How can a small helical protein hold on to a surface that mixes oily and polar groups? This site presents leucine, isoleucine and methionine side chains among loops rich in asparagine and glutamine, so a binder must cover hydrophobic surface while compensating the polar groups it takes out of water. The target is a DUF4174 domain-containing protein from Kordia, possibly just one domain of it.

Target sequence: MRITLFIISIIYCLNINAQDLKKHRWEHRILIVKMPSVNSKEAQAQLKEINMSQEGMIERKLVLYTIIEDDFIFMNYENCQLNNKGKVSKKIKKILNSKDDFEILLIGLDGGIKLQQNTVLTKKALFNKIDAMPMRSNELRRKQQKN

Starting minibinder, 73 residues: SDKRQKALEALKRAAAEIEKMAKDGSPDSAYDDIAKLLEAYRKEFGPDDPEIGNIINDLMFMLQLIALEARNQ

Folding the sequences together gives this model.
């Protein structure tokens, strides 16, 4: 009974954390960039890699979360707004490695982790990773039918 | 053309100042004027000019990061 209640409580907590990201499920792929500061070498390199990428990000349904400590800044490339900040969820804190100052996380449309690394992810590698996904193939077929 | 060229030149100058703020890890006295400039150009060019929109979005995102970092210190 108590072990079952504990397991149910853990599952319930995971559902709460998943609901924090629920607005993105089946709508967006999520790129998360954890950095110690905006002027760190890895942070600057990563921001350069995704600079001037609005069209490619929109086409791939990508949104960006940049994390410094417990805070994030959110970028929706279709509707860029100021003051798009918040607190990092417990689920994301658990997934990220507390020993790494810089970290990249890619979450697919299904909410699954598709890539996690502590080195800079080039734009080419990011887009190639997404373009190999099965649901991306469906998107490309729809674009061809529209054209 | 002349309006677009002037916007691109102004955006280039804003980008240089934003780069300085990012290096310093803190906003400076130009922050509010740059934010107003970016918002004005977004309204003027909107979704009709994807290249300028792209530049503006990247710069606005950098401003938010700079402000967040300063607040956390």
């Amino acid at each position: 009974m108590r072990i079952t209640l504990f397991i149910i409580s853990i599952i319930y907590c995971l559902n709460i954390n998943a609901q924090d990201l629920k607005k993105h499920r089946w709508e967006h792929r999520i790129l998360i960039v954890k950095m110690p500061s905006v002027n760190s070498k890895e942070a600057q390199a990563q921001l350069k890699e995704i600079n001037m990428s609005q069209e490619g990000m929109i086409e791939r349904k990508l949104v960006l979360y940049t994390i410094i400590e417990d805070d994030f800044i959110f970028m929706n490339y279709e509707n860029c707004q100021l003051n798009n900040k918040g607190k990092v969820s417990k689920k994301i804190k658990k997934i990220l490695n507390s020993k790494d100052d810089f970290e990249i996380l890619l979450i697919g449309l299904d909410g699954g982790i598709k890539l996690q690394q502590n080195t800079v992810l080039t734009k080419k590698a990011l887009f190639n990773k997404i373009d190999a996904m099965p649901m991306r193939s469906n998107e490309l077929r729809r674009k061809q039918q529209k054209n | 053309s002349d309006k677009r060229q002037k916007a691109l030149e102004a955006l280039k100058r804003a980008a240089a100042e934003i780069e300085k703020m990012a290096k310093d890890g803190s906003p400076d006295s130009a922050y509010d004027d740059i934010a107003k400039l970016l918002e004005a150009y977004r309204k003027e060019f909107g979704p009709d000019d994807p290249e300028i929109g792209n530049i503006i979005n990247d710069l606005m995102f950098m401003l938010q990061l700079i402000a967040l970092e300063a607040r956390n210190q």

Nothing here is measured in a lab: structures are predicted, and each effect is judged by how a model rates the interface. The starting design meets the target mainly through its third helix. Each step modifies the current lead, the best design up to that point.

## Step 1: Ala22Arg and Glu69Gln

What follows from Ala22Arg in the binder's first helix and Glu69Gln in its third? Predicted affinity is much higher, and the pair becomes part of the current lead. Ala22 only grazes the target, whereas Arg22 lies against the target's Val38 and hydrogen-bonds to its Asn39. Gln69 keeps glutamate's hydrogen bond to the Val38 backbone without the charge. Better anchoring of this target loop is a plausible cause, though neither substitution is tested alone.

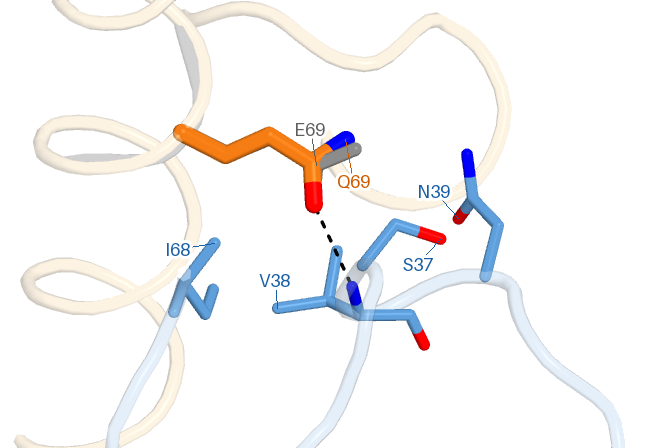
Glu69Gln beside the target's Ser37, Val38 and Asn39, with the old side chain gray, the new one orange and target residues blue. Dashes in these pictures mark polar contacts in a single prediction; the text follows the consensus of the predictions, so the two can differ.

## Step 2: Asp58Glu and Gln64Met

How do Asp58Glu and Gln64Met, both in the third helix, fare? The modelled interaction gets far weaker, so both are discarded. The binder docks differently, and Glu58 loses aspartate's hydrogen bond to the target's Met52 backbone. Gln64 bonds to the backbone of the target's Gln81, Asn83 and Asn84, which methionine's side chain cannot do; Met64 lies against the target's Leu47 and Met75 instead.

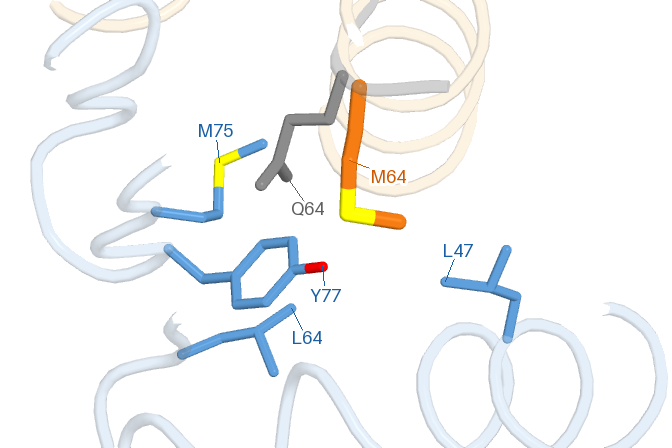
Gln64Met near the target's Leu47 and Met75, with the old binder laid onto the new pose.

## Step 3: Gly53Ser and Phe61Leu

What about Gly53Ser with Phe61Leu? This design is expected to be a stronger binder and takes over as the current lead. Leu61 retains phenylalanine's contacts with the target's Leu47, Ile73 and Met75 but gives up Leu64 and Thr66. Ser53, like glycine, hardly reaches the target. Leucine may fit the hydrophobic patch more easily, or serine may steady the helix better than flexible glycine.

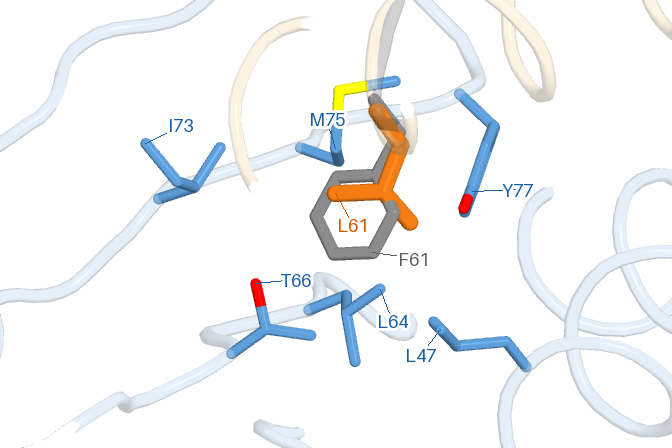
Phe61Leu among the target's Leu47, Ile73 and Met75, with the old binder laid onto the new pose.

## Step 4: Asp32Ser and Glu39Phe

What happens when the second helix receives Asp32Ser and Glu39Phe? The variant scores far below the current lead and is dropped. Binder position 32 makes no lasting contact either way. Glu39 just brushes the target's Leu82, while Phe39 meets its Glu78, Asn79 and Cys80 in an altered pose. The added contact may come at the expense of the original docking.

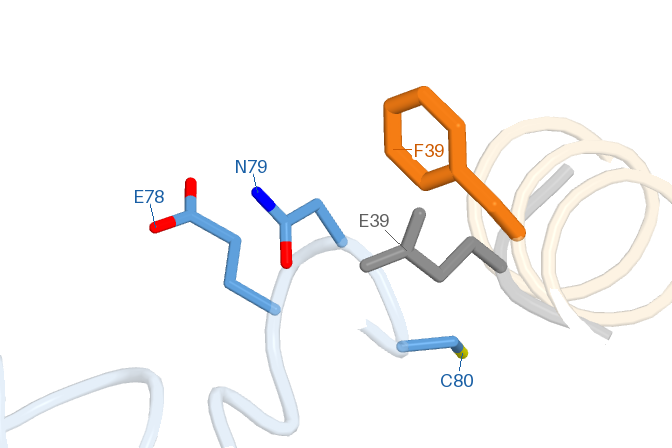
Glu39Phe by the target's Glu78, Asn79 and Cys80, with the old binder laid onto the new pose.

## Step 5: Pro50Leu and Leu61Pro

Suppose the third helix takes Pro50Leu and Leu61Pro: what results? The modelled interface deteriorates sharply, and neither is kept. Leu50 loses proline's faint contact with the target's Glu55. Pro61 touches the target's Met75 but no longer Leu47 or Ile73. Proline also lacks the backbone NH that a mid-helix residue needs, making it the likelier cause.

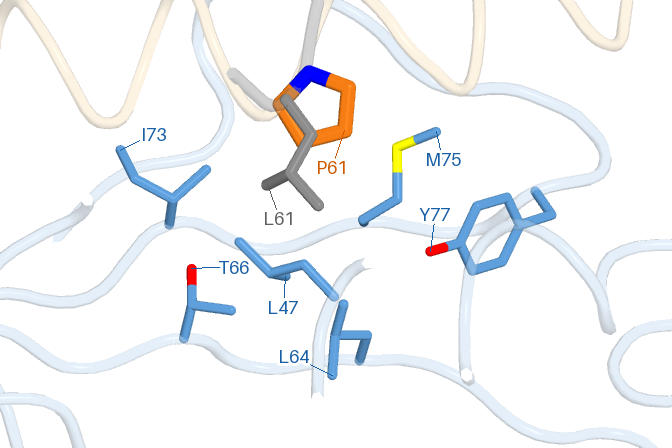
Leu61Pro facing the target's Leu47, Ile73 and Met75.

## Step 6: Pro27Thr and Gln69Tyr

Where do Pro27Thr, in a binder loop, and Gln69Tyr leave the design? Predicted affinity is about the same, so the current lead stays. Neither residue at 27 holds a steady target contact. Tyr69 still rests on the target's Ser37 but lacks the hydrogen bond to Val38, suggesting that this bond is dispensable or is offset by new packing from the binder's Asn57 and Ile66.

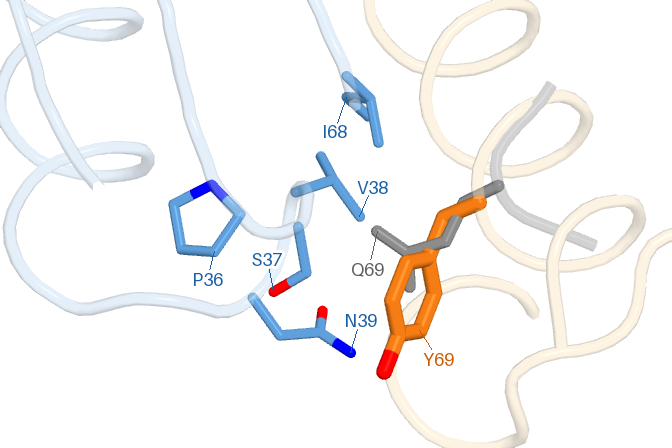
Gln69Tyr beside the target's Ser37 and Val38.

## Step 7: Glu39Asp and Met62Ala

What comes of Glu39Asp and Met62Ala? The result is expected to be a much weaker binder and is set aside. The pose changes, with Asp39 against the target's Asn79 and Cys80. Ala62 loses methionine's contact with the target's Leu47. Aspartate preserves the charge at 39, so side-chain length there, lost hydrophobic packing at 62, or both may be responsible.

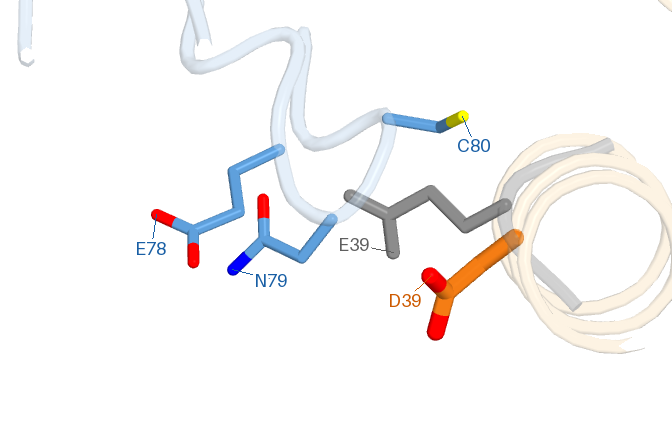
Glu39Asp near the target's Asn79 and Cys80, with the old binder laid onto the new pose.

## Step 8: Glu39Tyr and Asn57Asp

How does Glu39Tyr combine with Asn57Asp? The modelled interaction gets much weaker, and the current lead stands. In a different pose, Tyr39 meets the target's Cys80. Asn57's hydrogen bond to the target's Gln54 and its packing on Tyr77 give way to an Asp57 contact with the target's Asn51. Aspartate has no side-chain hydrogen-bond donor, which may matter here.

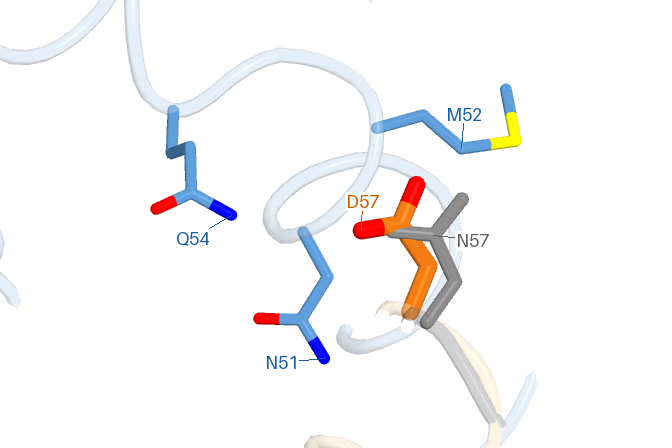
Asn57Asp near the target's Asn51 and Gln54, with the old binder laid onto the new pose.

## Step 9: Asp58Ser and Arg71Lys

What is the effect of Asp58Ser and Arg71Lys? The variant scores level with the current lead and is not adopted. Asp58 leans on the target's Asn51, and Ser58 hydrogen-bonds to it, so a small polar group apparently suffices. Lys71, like arginine, leaves a positive charge near the target's Lys85.

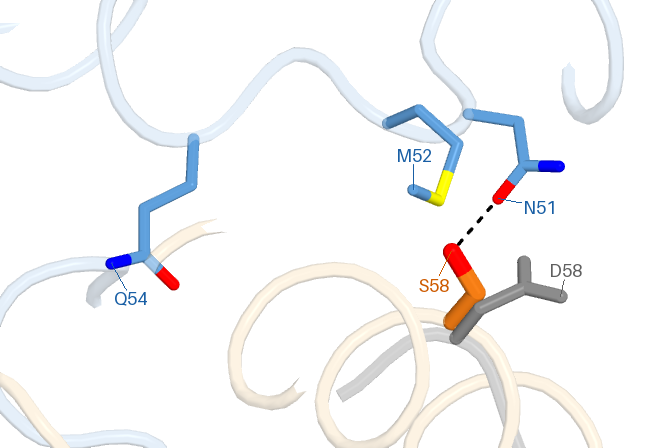
Asp58Ser beside the target's Asn51, Met52 and Gln54.

## Step 10: Ser29Gly and Leu65Phe

What do Ser29Gly, in a binder loop, and Leu65Phe bring? Predicted affinity is far lower, and both are rejected. The model cannot place this binder reliably, so its contacts are unknown. In the current lead, Ser29 has no steady target contact, while Leu65 nestles among the target's Val38, Leu47, Ile68 and Ile73. A rigid aromatic ring may be too bulky there.

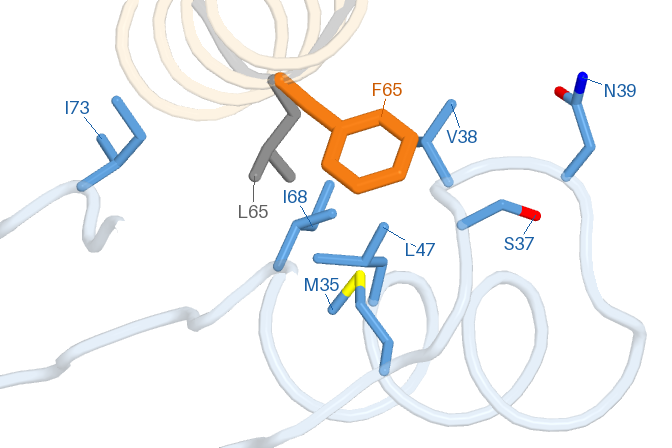
Leu65Phe among the target's Val38, Leu47, Ile68 and Ile73, with the variant laid onto the earlier design's pose.

## Step 11: Arg42Gln and Pro50Lys

How does the design respond to Arg42Gln in the second helix and Pro50Lys in the third? The modelled interface improves, making this the current lead. Gln42 preserves arginine's hydrogen bond to the target's Cys80 backbone while shedding its packing on Cys80 and Gln81. Lys50 forms a salt bridge with the target's Glu55, which proline scarcely touches. That charge pairing is a plausible reason, though it is not isolated.

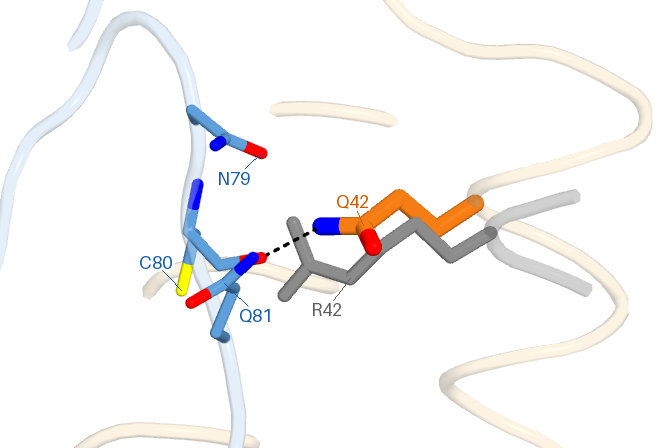
Arg42Gln next to the target's Asn79, Cys80 and Gln81.

## Step 12: Asn54Gln and Leu65Phe

What happens with Asn54Gln and Leu65Phe together? The variant scores far below the current lead and goes no further. No dependable pose emerges to show what becomes of Asn54's hydrogen bonds to the backbone of the target's Ser53 and Gln54, or of Leu65's hydrophobic contacts. Sharing Phe65 and this outcome with step 10 strengthens the suspicion of crowding.

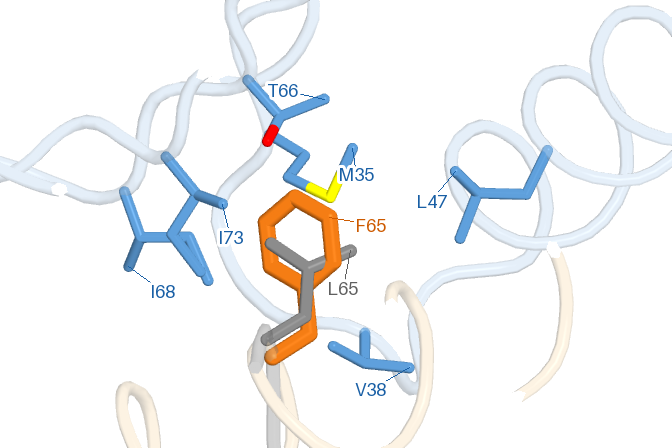
Leu65Phe near the target's Val38, Leu47 and Ile73.

## Step 13: Asp58Ser and Gln64Ile

How do Asp58Ser and Gln64Ile perform? Predicted affinity is lower, so the pair is left behind. Ser58 hydrogen-bonds to the target's Asn51 and Gln54. Ile64 keeps glutamine's packing on the target's Ile73 and Leu82 but loses its bonds to the loop backbone. Since Ser58 appears tolerated in step 9, those missing bonds are the likelier explanation.

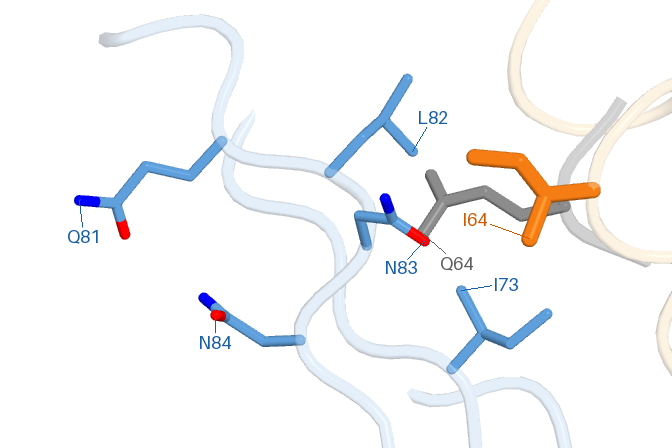
Gln64Ile against the target's Ile73, Leu82 and Asn83.

## Step 14: Arg22Ser and Asp58Tyr

What follows from Arg22Ser with Asp58Tyr? The modelled interaction gets weaker, and the current lead is unchanged. Ser22 keeps a backbone hydrogen bond to the target's Asn39 but loses arginine's side-chain bonds to Asn39 and Gln44. Tyr58 gains packing on the target's Leu47 and forfeits the bond to its Met52 backbone. Either shorter reach at 22 or bulk at 58 could be the cost.

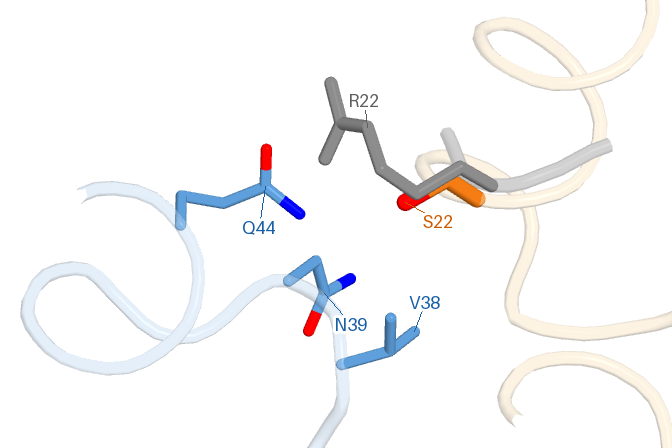
Arg22Ser by the target's Val38, Asn39 and Gln44.

## Step 15: Asn54Met and Asn72Met

What do Asn54Met and Asn72Met do? Predicted affinity hardly moves, and neither is carried forward. Met54 still contacts the target's Gln54 but loses Met52 and Ser53. Met72 trades a hydrogen bond to the target's Asp71 for packing on its Ile68, Glu69 and Asp71. Gains and losses may cancel.

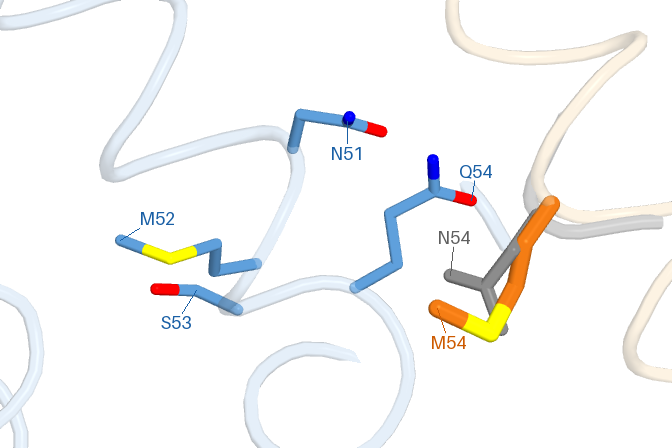
Asn54Met beside the target's Met52, Ser53 and Gln54.

## Step 16: Glu39Val and Leu63Tyr

Where do Glu39Val and Leu63Tyr take the design? The modelled interface deteriorates greatly, so both are dropped. The binder settles differently: Glu39 and Leu63 lie by the target's Leu82, but Val39 meets its Asn79 and Tyr63 its Met75. Every replacement of Glu39 has accompanied a changed pose, which hints at a positioning role that its modest contact does not explain.

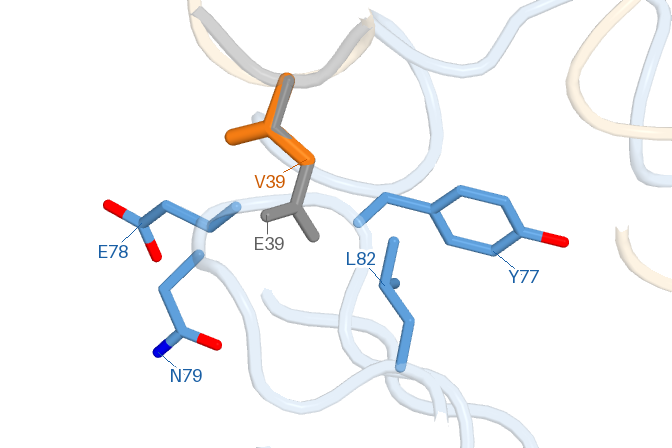
Glu39Val near the target's Asn79 and Leu82, with the old binder laid onto the new pose.

## Step 17: Gln64Asn and Leu65Ile

What about the neighboring substitutions Gln64Asn and Leu65Ile? The variant scores about even with the current lead, which remains in place. Asn64 still bonds to the backbone of the target's Gln81 and Asn83, though not Asn84. Ile65 keeps the target's Val38 and Leu47 and exchanges Ile73 for Thr66. Preserving an amide and a leucine-sized aliphatic group seems enough.

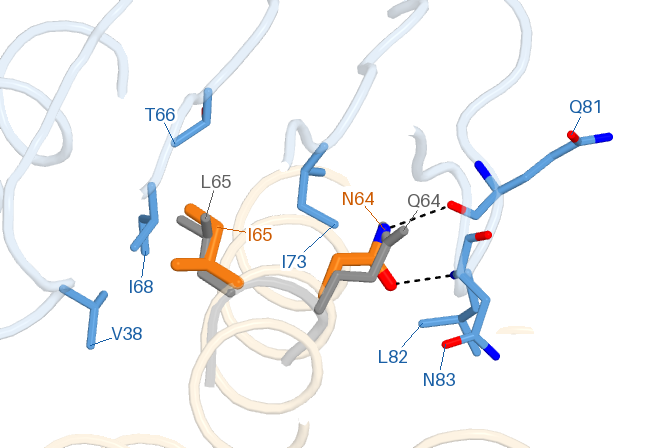
Gln64Asn and Leu65Ile near the target's Val38, Thr66, Ile73, Gln81 and Asn83.

## Step 18: Asp58Ser and Leu68Ile

What results from Asp58Ser with Leu68Ile? The modelled interaction is essentially unchanged, and the pair is not kept. Ser58 again bonds to the target's Asn51 and Gln54. The binder's new isoleucine retains leucine's contacts with the target's Asp71 and Ile73 and adds the target's Ile68 and Lys85. Losing the Lys50 salt bridge may offset any gain.

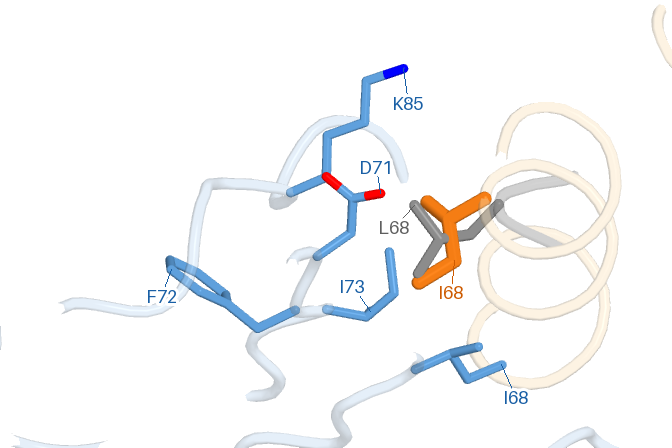
Leu68Ile against the target's Ile68, Asp71, Ile73 and Lys85.

## Step 19: Leu61Lys and Leu68Glu

How do Leu61Lys and Leu68Glu fare? This variant is expected to be a far weaker binder and is discarded. The model finds no trustworthy placement. Both leucines cover the target's Ile73, so charged replacements would probably be costly to bury, and Glu68 could also repel the target's Asp71.

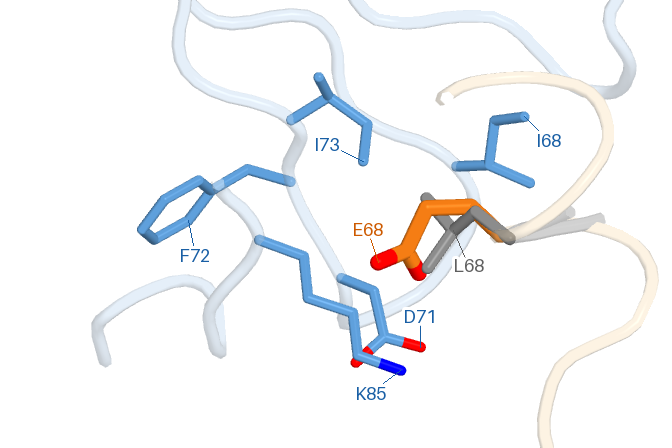
Leu68Glu near the target's Asp71 and Ile73, with the variant laid onto the earlier design's pose.

## What the target wants

The best design comes from step 11 and carries Ala22Arg, Arg42Gln, Pro50Lys, Gly53Ser, Phe61Leu and Glu69Gln. It scores far above the start, with a confidently predicted interface.

Final sequence: SDKRQKALEALKRAAAEIEKMRKDGSPDSAYDDIAKLLEAYQKEFGPDDKEISNIINDLMLMLQLIALQARNQ

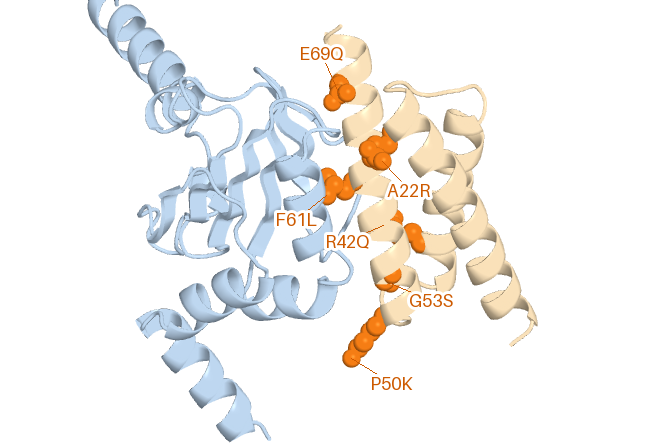
The final complex, with the target pale blue, the binder pale orange and side chains that differ from the start as orange spheres.

Because substitutions come in pairs, preferences at single positions are inferences. The predictions favor an aliphatic core at binder positions 61, 65 and 68, covering the target's Val38, Leu47, Ile73 and Met75. Leucine suits all three, and isoleucine appears acceptable at 65 and 68.

Around that core they favor polar anchors: an amide at 64 for the target's Gln81 to Asn84 backbone, arginine at 22 for its Asn39 and Gln44, and lysine at 50 for its Glu55. Binder position 58 takes aspartate or serine, while 54, 69 and 72 look more permissive. The binder's Glu39, Asn57 and Met62 are best retained.

The predictions disfavor charges in the core, proline at 61, phenylalanine at 65, and a hydrophobic side chain in place of the amide at 64.